# Fitting a minibinder to a GRF-like zinc ribbon protein

The target is a GRF-like zinc ribbon domain-containing protein from leotiomyceta, or possibly one domain of it: MATLSNTFDIPLALAPSLPPACFVCNNPSRRLVTRSSNRNGNAGRPYHKCTNCRRFLGFADVRGNSPDNPPCYCRESSKAQVTGQNSGSPGRLHYVCRQGTCDYYAEGVGQNNKQISFSRDIVDRLARLGLI

The starting minibinder has 75 residues: QNSSSLASREVSTILHGVEIRFRLKDPRLIQIGVEASPEDMKAYRRAMERAAELGITDFLEFVALFAEVKEEMAQ

At the starting site, the binder's third strand pairs backbone to backbone with target Asn6, Phe8, Ile10 and Leu12. Its first strand lies against a target helix bearing Ile122 and Arg125. Its third helix covers a hydrophobic surface that includes target Phe8, Ile10, Phe118, Leu126 and Leu131.

Each round makes one substitution in the template, the best binder so far. All structures and binding effects here are computed, and only experiments could confirm them.

## The second helix and the strands

Round 1 puts leucine in place of Arg45, and predicted binding is reduced. This arginine, in the binder's second helix, has no stable contact with the target, yet the variant cannot be placed reliably. The contacts do not explain the loss.

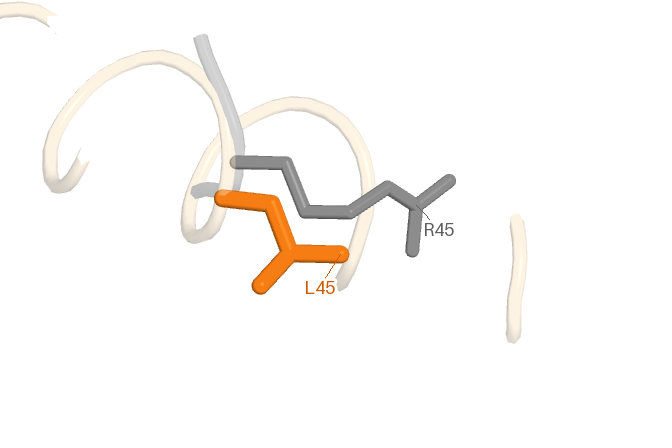
Leucine in place of binder Arg45, with the old side chain gray and the new one orange; target residues, blue in close-ups, are too distant to appear here. Each close-up shows one of several predicted models, with close polar atoms joined by dashes; the text goes by what most predictions agree on, which may be fewer bonds.

In round 2, glutamate in place of Leu24 is predicted to be advantageous. Neither side chain at this second-strand position holds a contact with the target. Elsewhere, binder Arg28 gains target Val62, while binder Leu60 and Phe62 lose target Phe118 and Met1, respectively. The benefit is presumably indirect, and Glu24 joins the template.

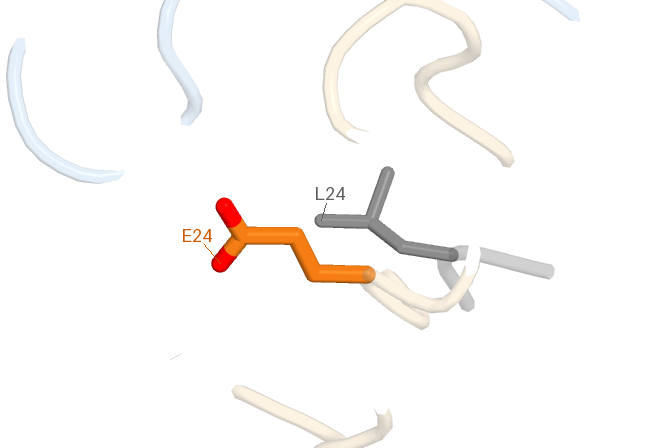
Glutamate in place of binder Leu24, with no target residue near enough to draw.

Round 3 tries leucine in place of Arg45 on the new template, where it is predicted to be severely damaging. Again the arginine has no lasting target partner, and again the variant finds no clear binding position. A charged side chain may suit the binder's own helix surface better than a greasy one.

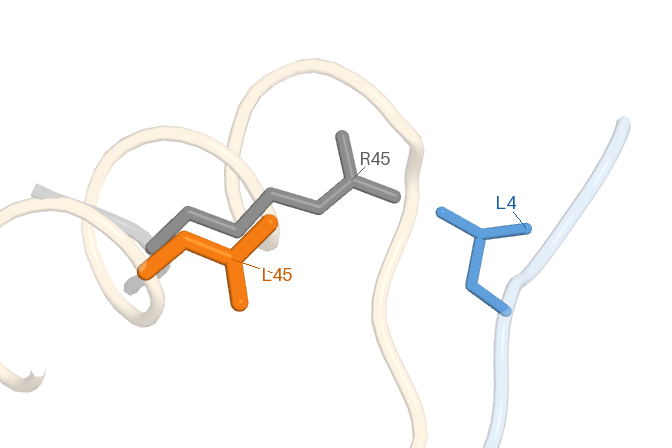
Leucine in place of binder Arg45, shown with target Leu4.

Alanine in place of Gly33, in round 4, is predicted to be tolerated. Both residues only graze target Asn6 and Thr7 from the third strand, so the added methyl group appears to bury little. A new contact between binder Glu35 and target Thr3 brings no evident benefit, and the template keeps glycine.

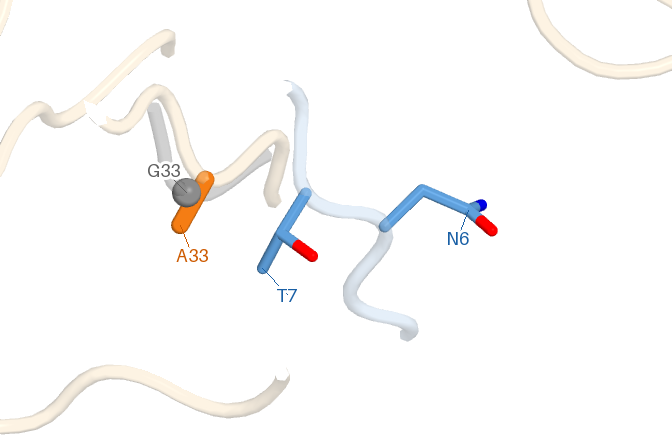
Alanine in place of binder Gly33, beside target Asn6 and Thr7.

## Around the target's helix

With glutamate in place of Thr13 in round 5, predicted binding is reduced. The first-strand threonine hydrogen-bonds to target Arg125 and rests against target Leu129. Glutamate keeps the leucine contact and forms salt bridges with target Arg125 and Arg128. Meanwhile binder Leu60 regains target Phe118, but binder Arg28 and Ile30 lose target Val62 and Gly130. Salt bridges must repay the cost of stripping water from their charges, and these may fall short.

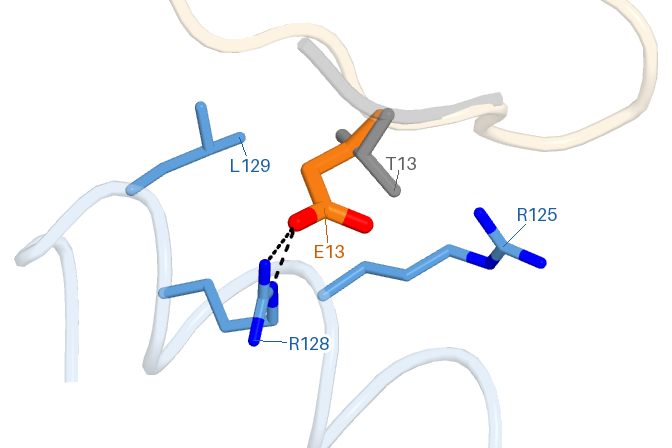
Glutamate in place of binder Thr13, with target Arg125, Arg128 and Leu129.

Round 6 sets tyrosine in place of Ser12 and leaves predicted binding unchanged. The serine, also in the first strand, has no regular target partner, and the ring merely brushes target Arg128, probably too lightly to matter. Serine stays.

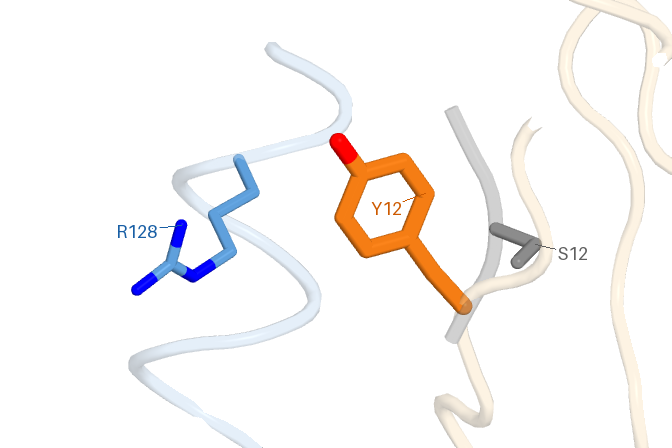
Tyrosine in place of binder Ser12, near target Arg128.

Glycine in place of Leu15, in round 7, greatly reduces predicted binding. The leucine lies against target Ile122 and Arg125, and without it the binder's placement becomes uncertain. Glycine removes a hydrophobic side chain and loosens the backbone, either of which could unsettle the first strand.

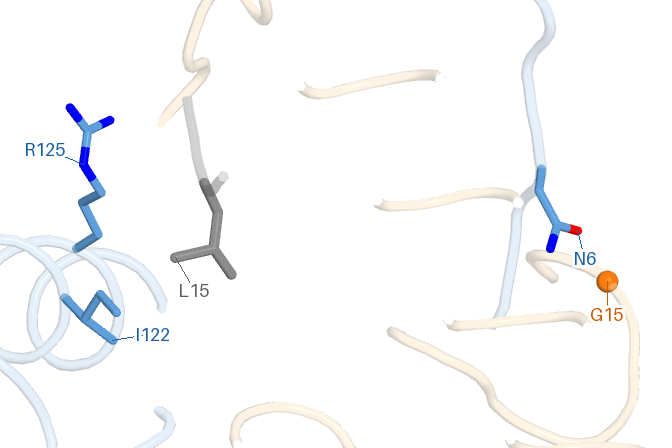
Glycine in place of binder Leu15, overlaid on the earlier design's pose, with target Asn6, Ile122 and Arg125.

Round 8 introduces leucine in place of Ala64, which is predicted to be highly damaging. The alanine, in the third helix, just reaches target Ile116 and Phe118, whereas the leucine variant yields no dependable complex. Although these neighbours are hydrophobic, there is probably too little room for a larger side chain.

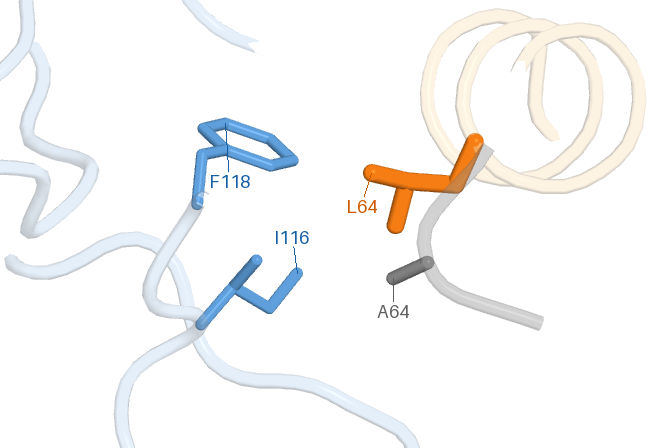
Leucine in place of binder Ala64, facing target Ile116 and Phe118.

## The target's N-terminal segment and hydrophobic surface

In round 9, predicted binding is reduced by tyrosine in place of Met41. The second-helix methionine has no persistent target contact, while tyrosine reaches target Leu4. Binder Pro38 also gains target Met1, but binder Arg28 and Ile30 lose target Val62 and Leu131. Packing near the tip of the target chain may be worth less than the packing given up.

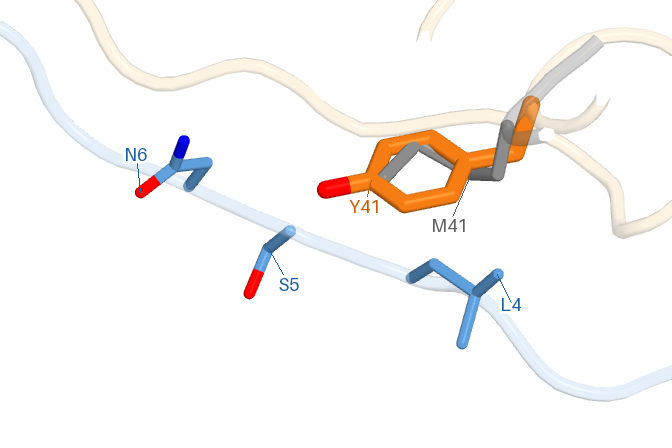
Tyrosine in place of binder Met41, with target Leu4, Ser5 and Asn6.

Round 10, with glutamate in place of Ile20, is predicted to be damaging. Isoleucine leans on target Leu129 from the second strand. Glutamate loses that contact and the binder sits differently, suggesting that a charge suits this nonpolar spot poorly.

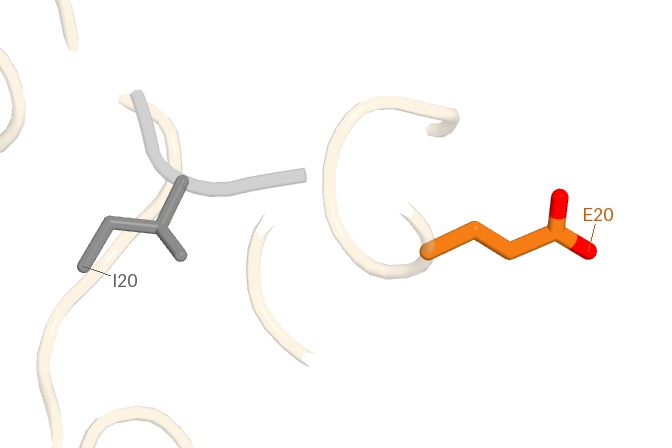
Glutamate in place of binder Ile20, with the old binder overlaid on the new pose and no target residue in range.

Phenylalanine in place of Gly33 leaves predicted binding unchanged in round 11. Where glycine skims target Asn6 and Thr7, the ring settles against the threonine. Taken with the alanine result, this suggests a position that has room to spare but gains little from filling it. The template retains glycine.

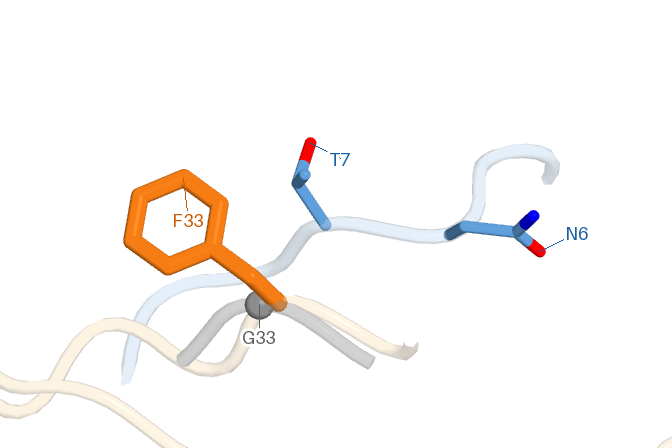
Phenylalanine in place of binder Gly33, beside target Asn6 and Thr7.

Round 12 puts serine in place of Phe59, and predicted binding is sharply reduced. From the third helix, the phenylalanine nestles among target Phe8, Ile10 and Leu131. The serine variant has no well-defined binding mode, plausibly because a small polar group cannot fill this hydrophobic space.

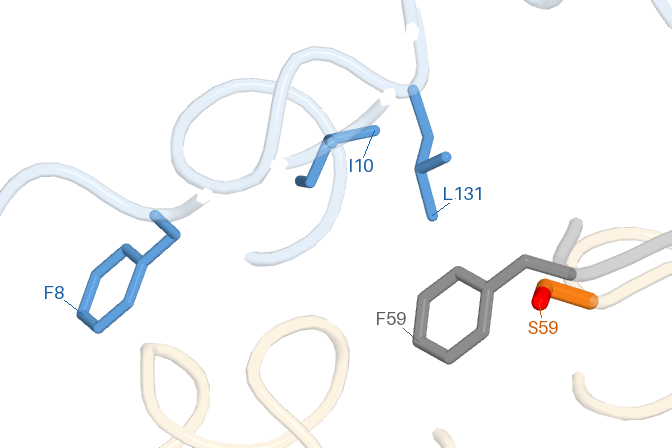
Serine in place of binder Phe59, with target Phe8, Ile10 and Leu131.

In round 13, tyrosine in place of Phe59 is predicted to be severely damaging. It preserves the ring that meets target Phe8, Ile10 and Leu131, yet no convincing complex emerges. Its added hydroxyl probably lacks either space or a hydrogen-bond partner. Both variants point to a need for nonpolar bulk of the proper size.

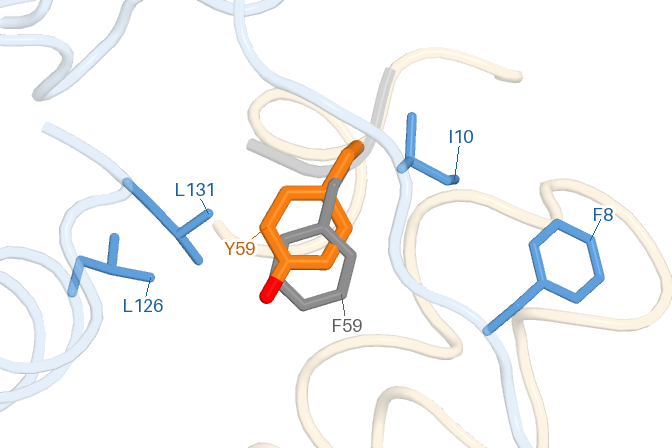
Tyrosine in place of binder Phe59, among target Phe8, Ile10, Leu126 and Leu131.

Leucine in place of Ile20, in round 14, is predicted to be tolerated. It touches target Leu129 more lightly than isoleucine does. Binder Val34 gains target Phe8, as binder Ile32 loses target Phe8 and Ile10. Set against glutamate, this suggests that hydrophobic character matters more here than exact shape. Isoleucine remains in the template.

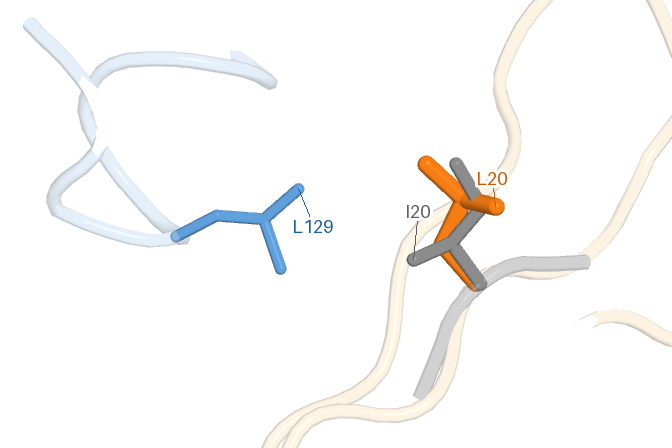
Leucine in place of binder Ile20, next to target Leu129.

Round 15 tries phenylalanine in place of Met41, and predicted binding is reduced. Unlike methionine, the ring lies along target Leu4, Ser5 and Asn6, but binder His16 and Arg28 lose target Ile122 and Val62. Both aromatic substitutions here trade old contacts for new ones, apparently at a net cost.

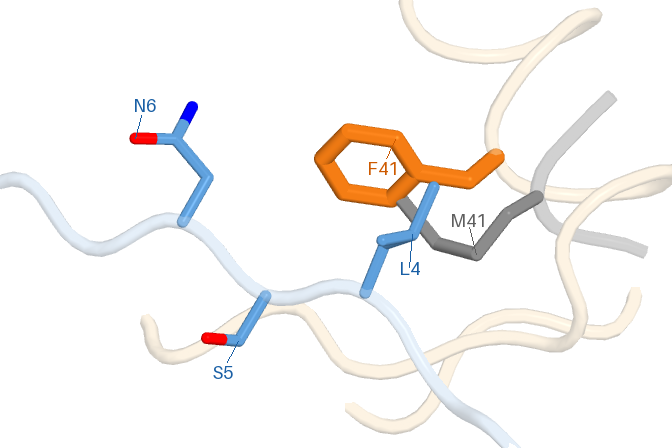
Phenylalanine in place of binder Met41, with target Leu4, Ser5 and Asn6.

Methionine in place of Ile30 is predicted to be damaging in round 16. The third-strand isoleucine shares a backbone hydrogen bond with target Ile10 and fits against target Leu12, Gly130 and Leu131. Methionine holds none of these, and the binder adopts another pose. Beta-branched residues favor strands, so the more flexible methionine may undermine both pairing and packing.

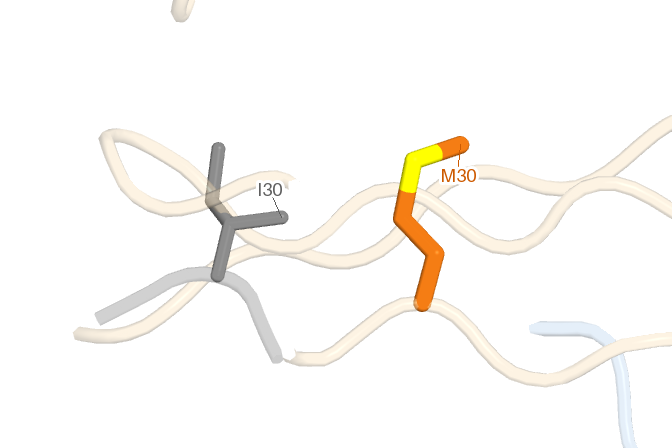
Methionine in place of binder Ile30, with the old binder overlaid on the new pose and no target residue close enough to show.

## The loops beside the strands

Round 17 puts histidine in place of Pro27, and predicted binding is greatly improved. The loop proline only grazes target Leu12 and Val62, whereas histidine makes a backbone-to-backbone hydrogen bond with that leucine. Proline lacks an amide hydrogen and restricts the chain, so its removal may matter more than the histidine ring does.

The binder also shifts. Its Val11 gains target Leu129, its Phe22 gains target Ile10, and its Arg28 forms a salt bridge with target Asp9. Binder Thr13 gives up its hydrogen bond to target Arg125, and binder Leu15 and His16 ease away from target Ile122. The benefit may come from this whole rearrangement. His27 joins the template.

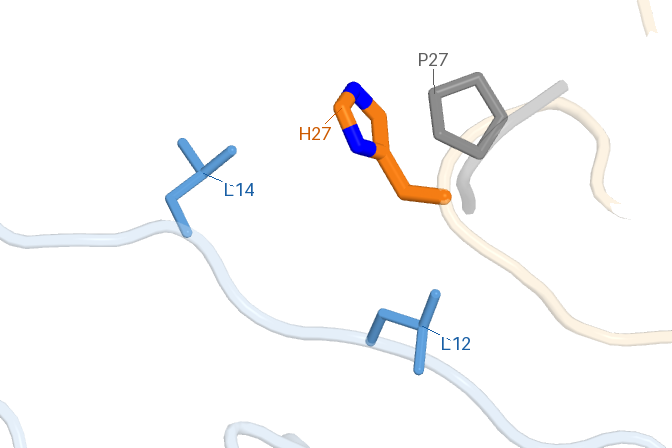
Histidine in place of binder Pro27, with the old binder overlaid on the new pose, beside target Leu12 and Leu14.

In round 18, tyrosine in place of His16 is predicted to be tolerated. The larger ring turns this loop's faint contact with target Ile122 into fuller packing, but that patch seems to contribute little in this pose. The template keeps histidine.

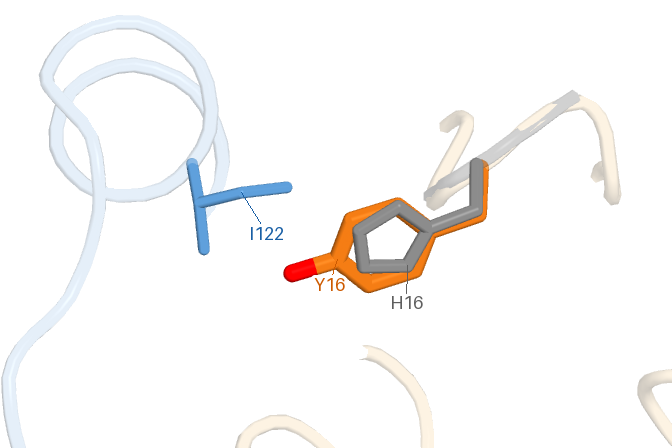
Tyrosine in place of binder His16, next to target Ile122.

## The whole interface

The best design carries glutamate in place of Leu24 and histidine in place of Pro27: QNSSSLASREVSTILHGVEIRFREKDHRLIQIGVEASPEDMKAYRRAMERAAELGITDFLEFVALFAEVKEEMAQ

Its predicted binding is greatly improved over the start, and its interface is modelled with confidence. The strand pairing has moved by one residue, so target Ile10 and Phe8 now pair with binder Leu29 and Gln31 instead of binder Ile30 and Ile32.

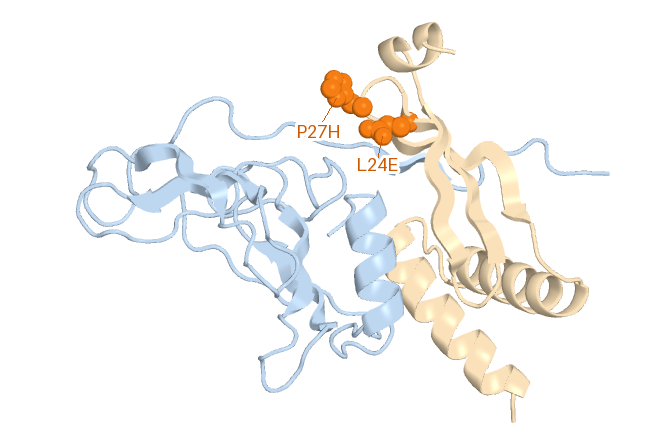
The final complex, with the target pale blue, the binder pale orange, and binder Glu24 and His27 as orange spheres.

The predictions favor a binder that offers backbone hydrogen bonds to target Phe8, Ile10 and Leu12, with histidine rather than proline at binder position 27 and a positive Arg28 opposite target Asp9. They also favor a closely fitted nonpolar helix face. Binder Phe59 sits among target Phe8, Ile10 and Leu131, binder Leu60 and Val63 cover target Leu126, and the binder's small Ala64 meets target Ile116.

Judging from rounds before the pose shift, the predictions prefer hydrophobic side chains at binder positions 15 and 20, isoleucine at 30, threonine over glutamate at 13, and the charged Glu24 and Arg45 outside the contact surface. They argue against polar groups at binder position 59, extra bulk at 64, and aromatic rings at 41 that reach the target's N-terminal segment at the expense of contacts elsewhere.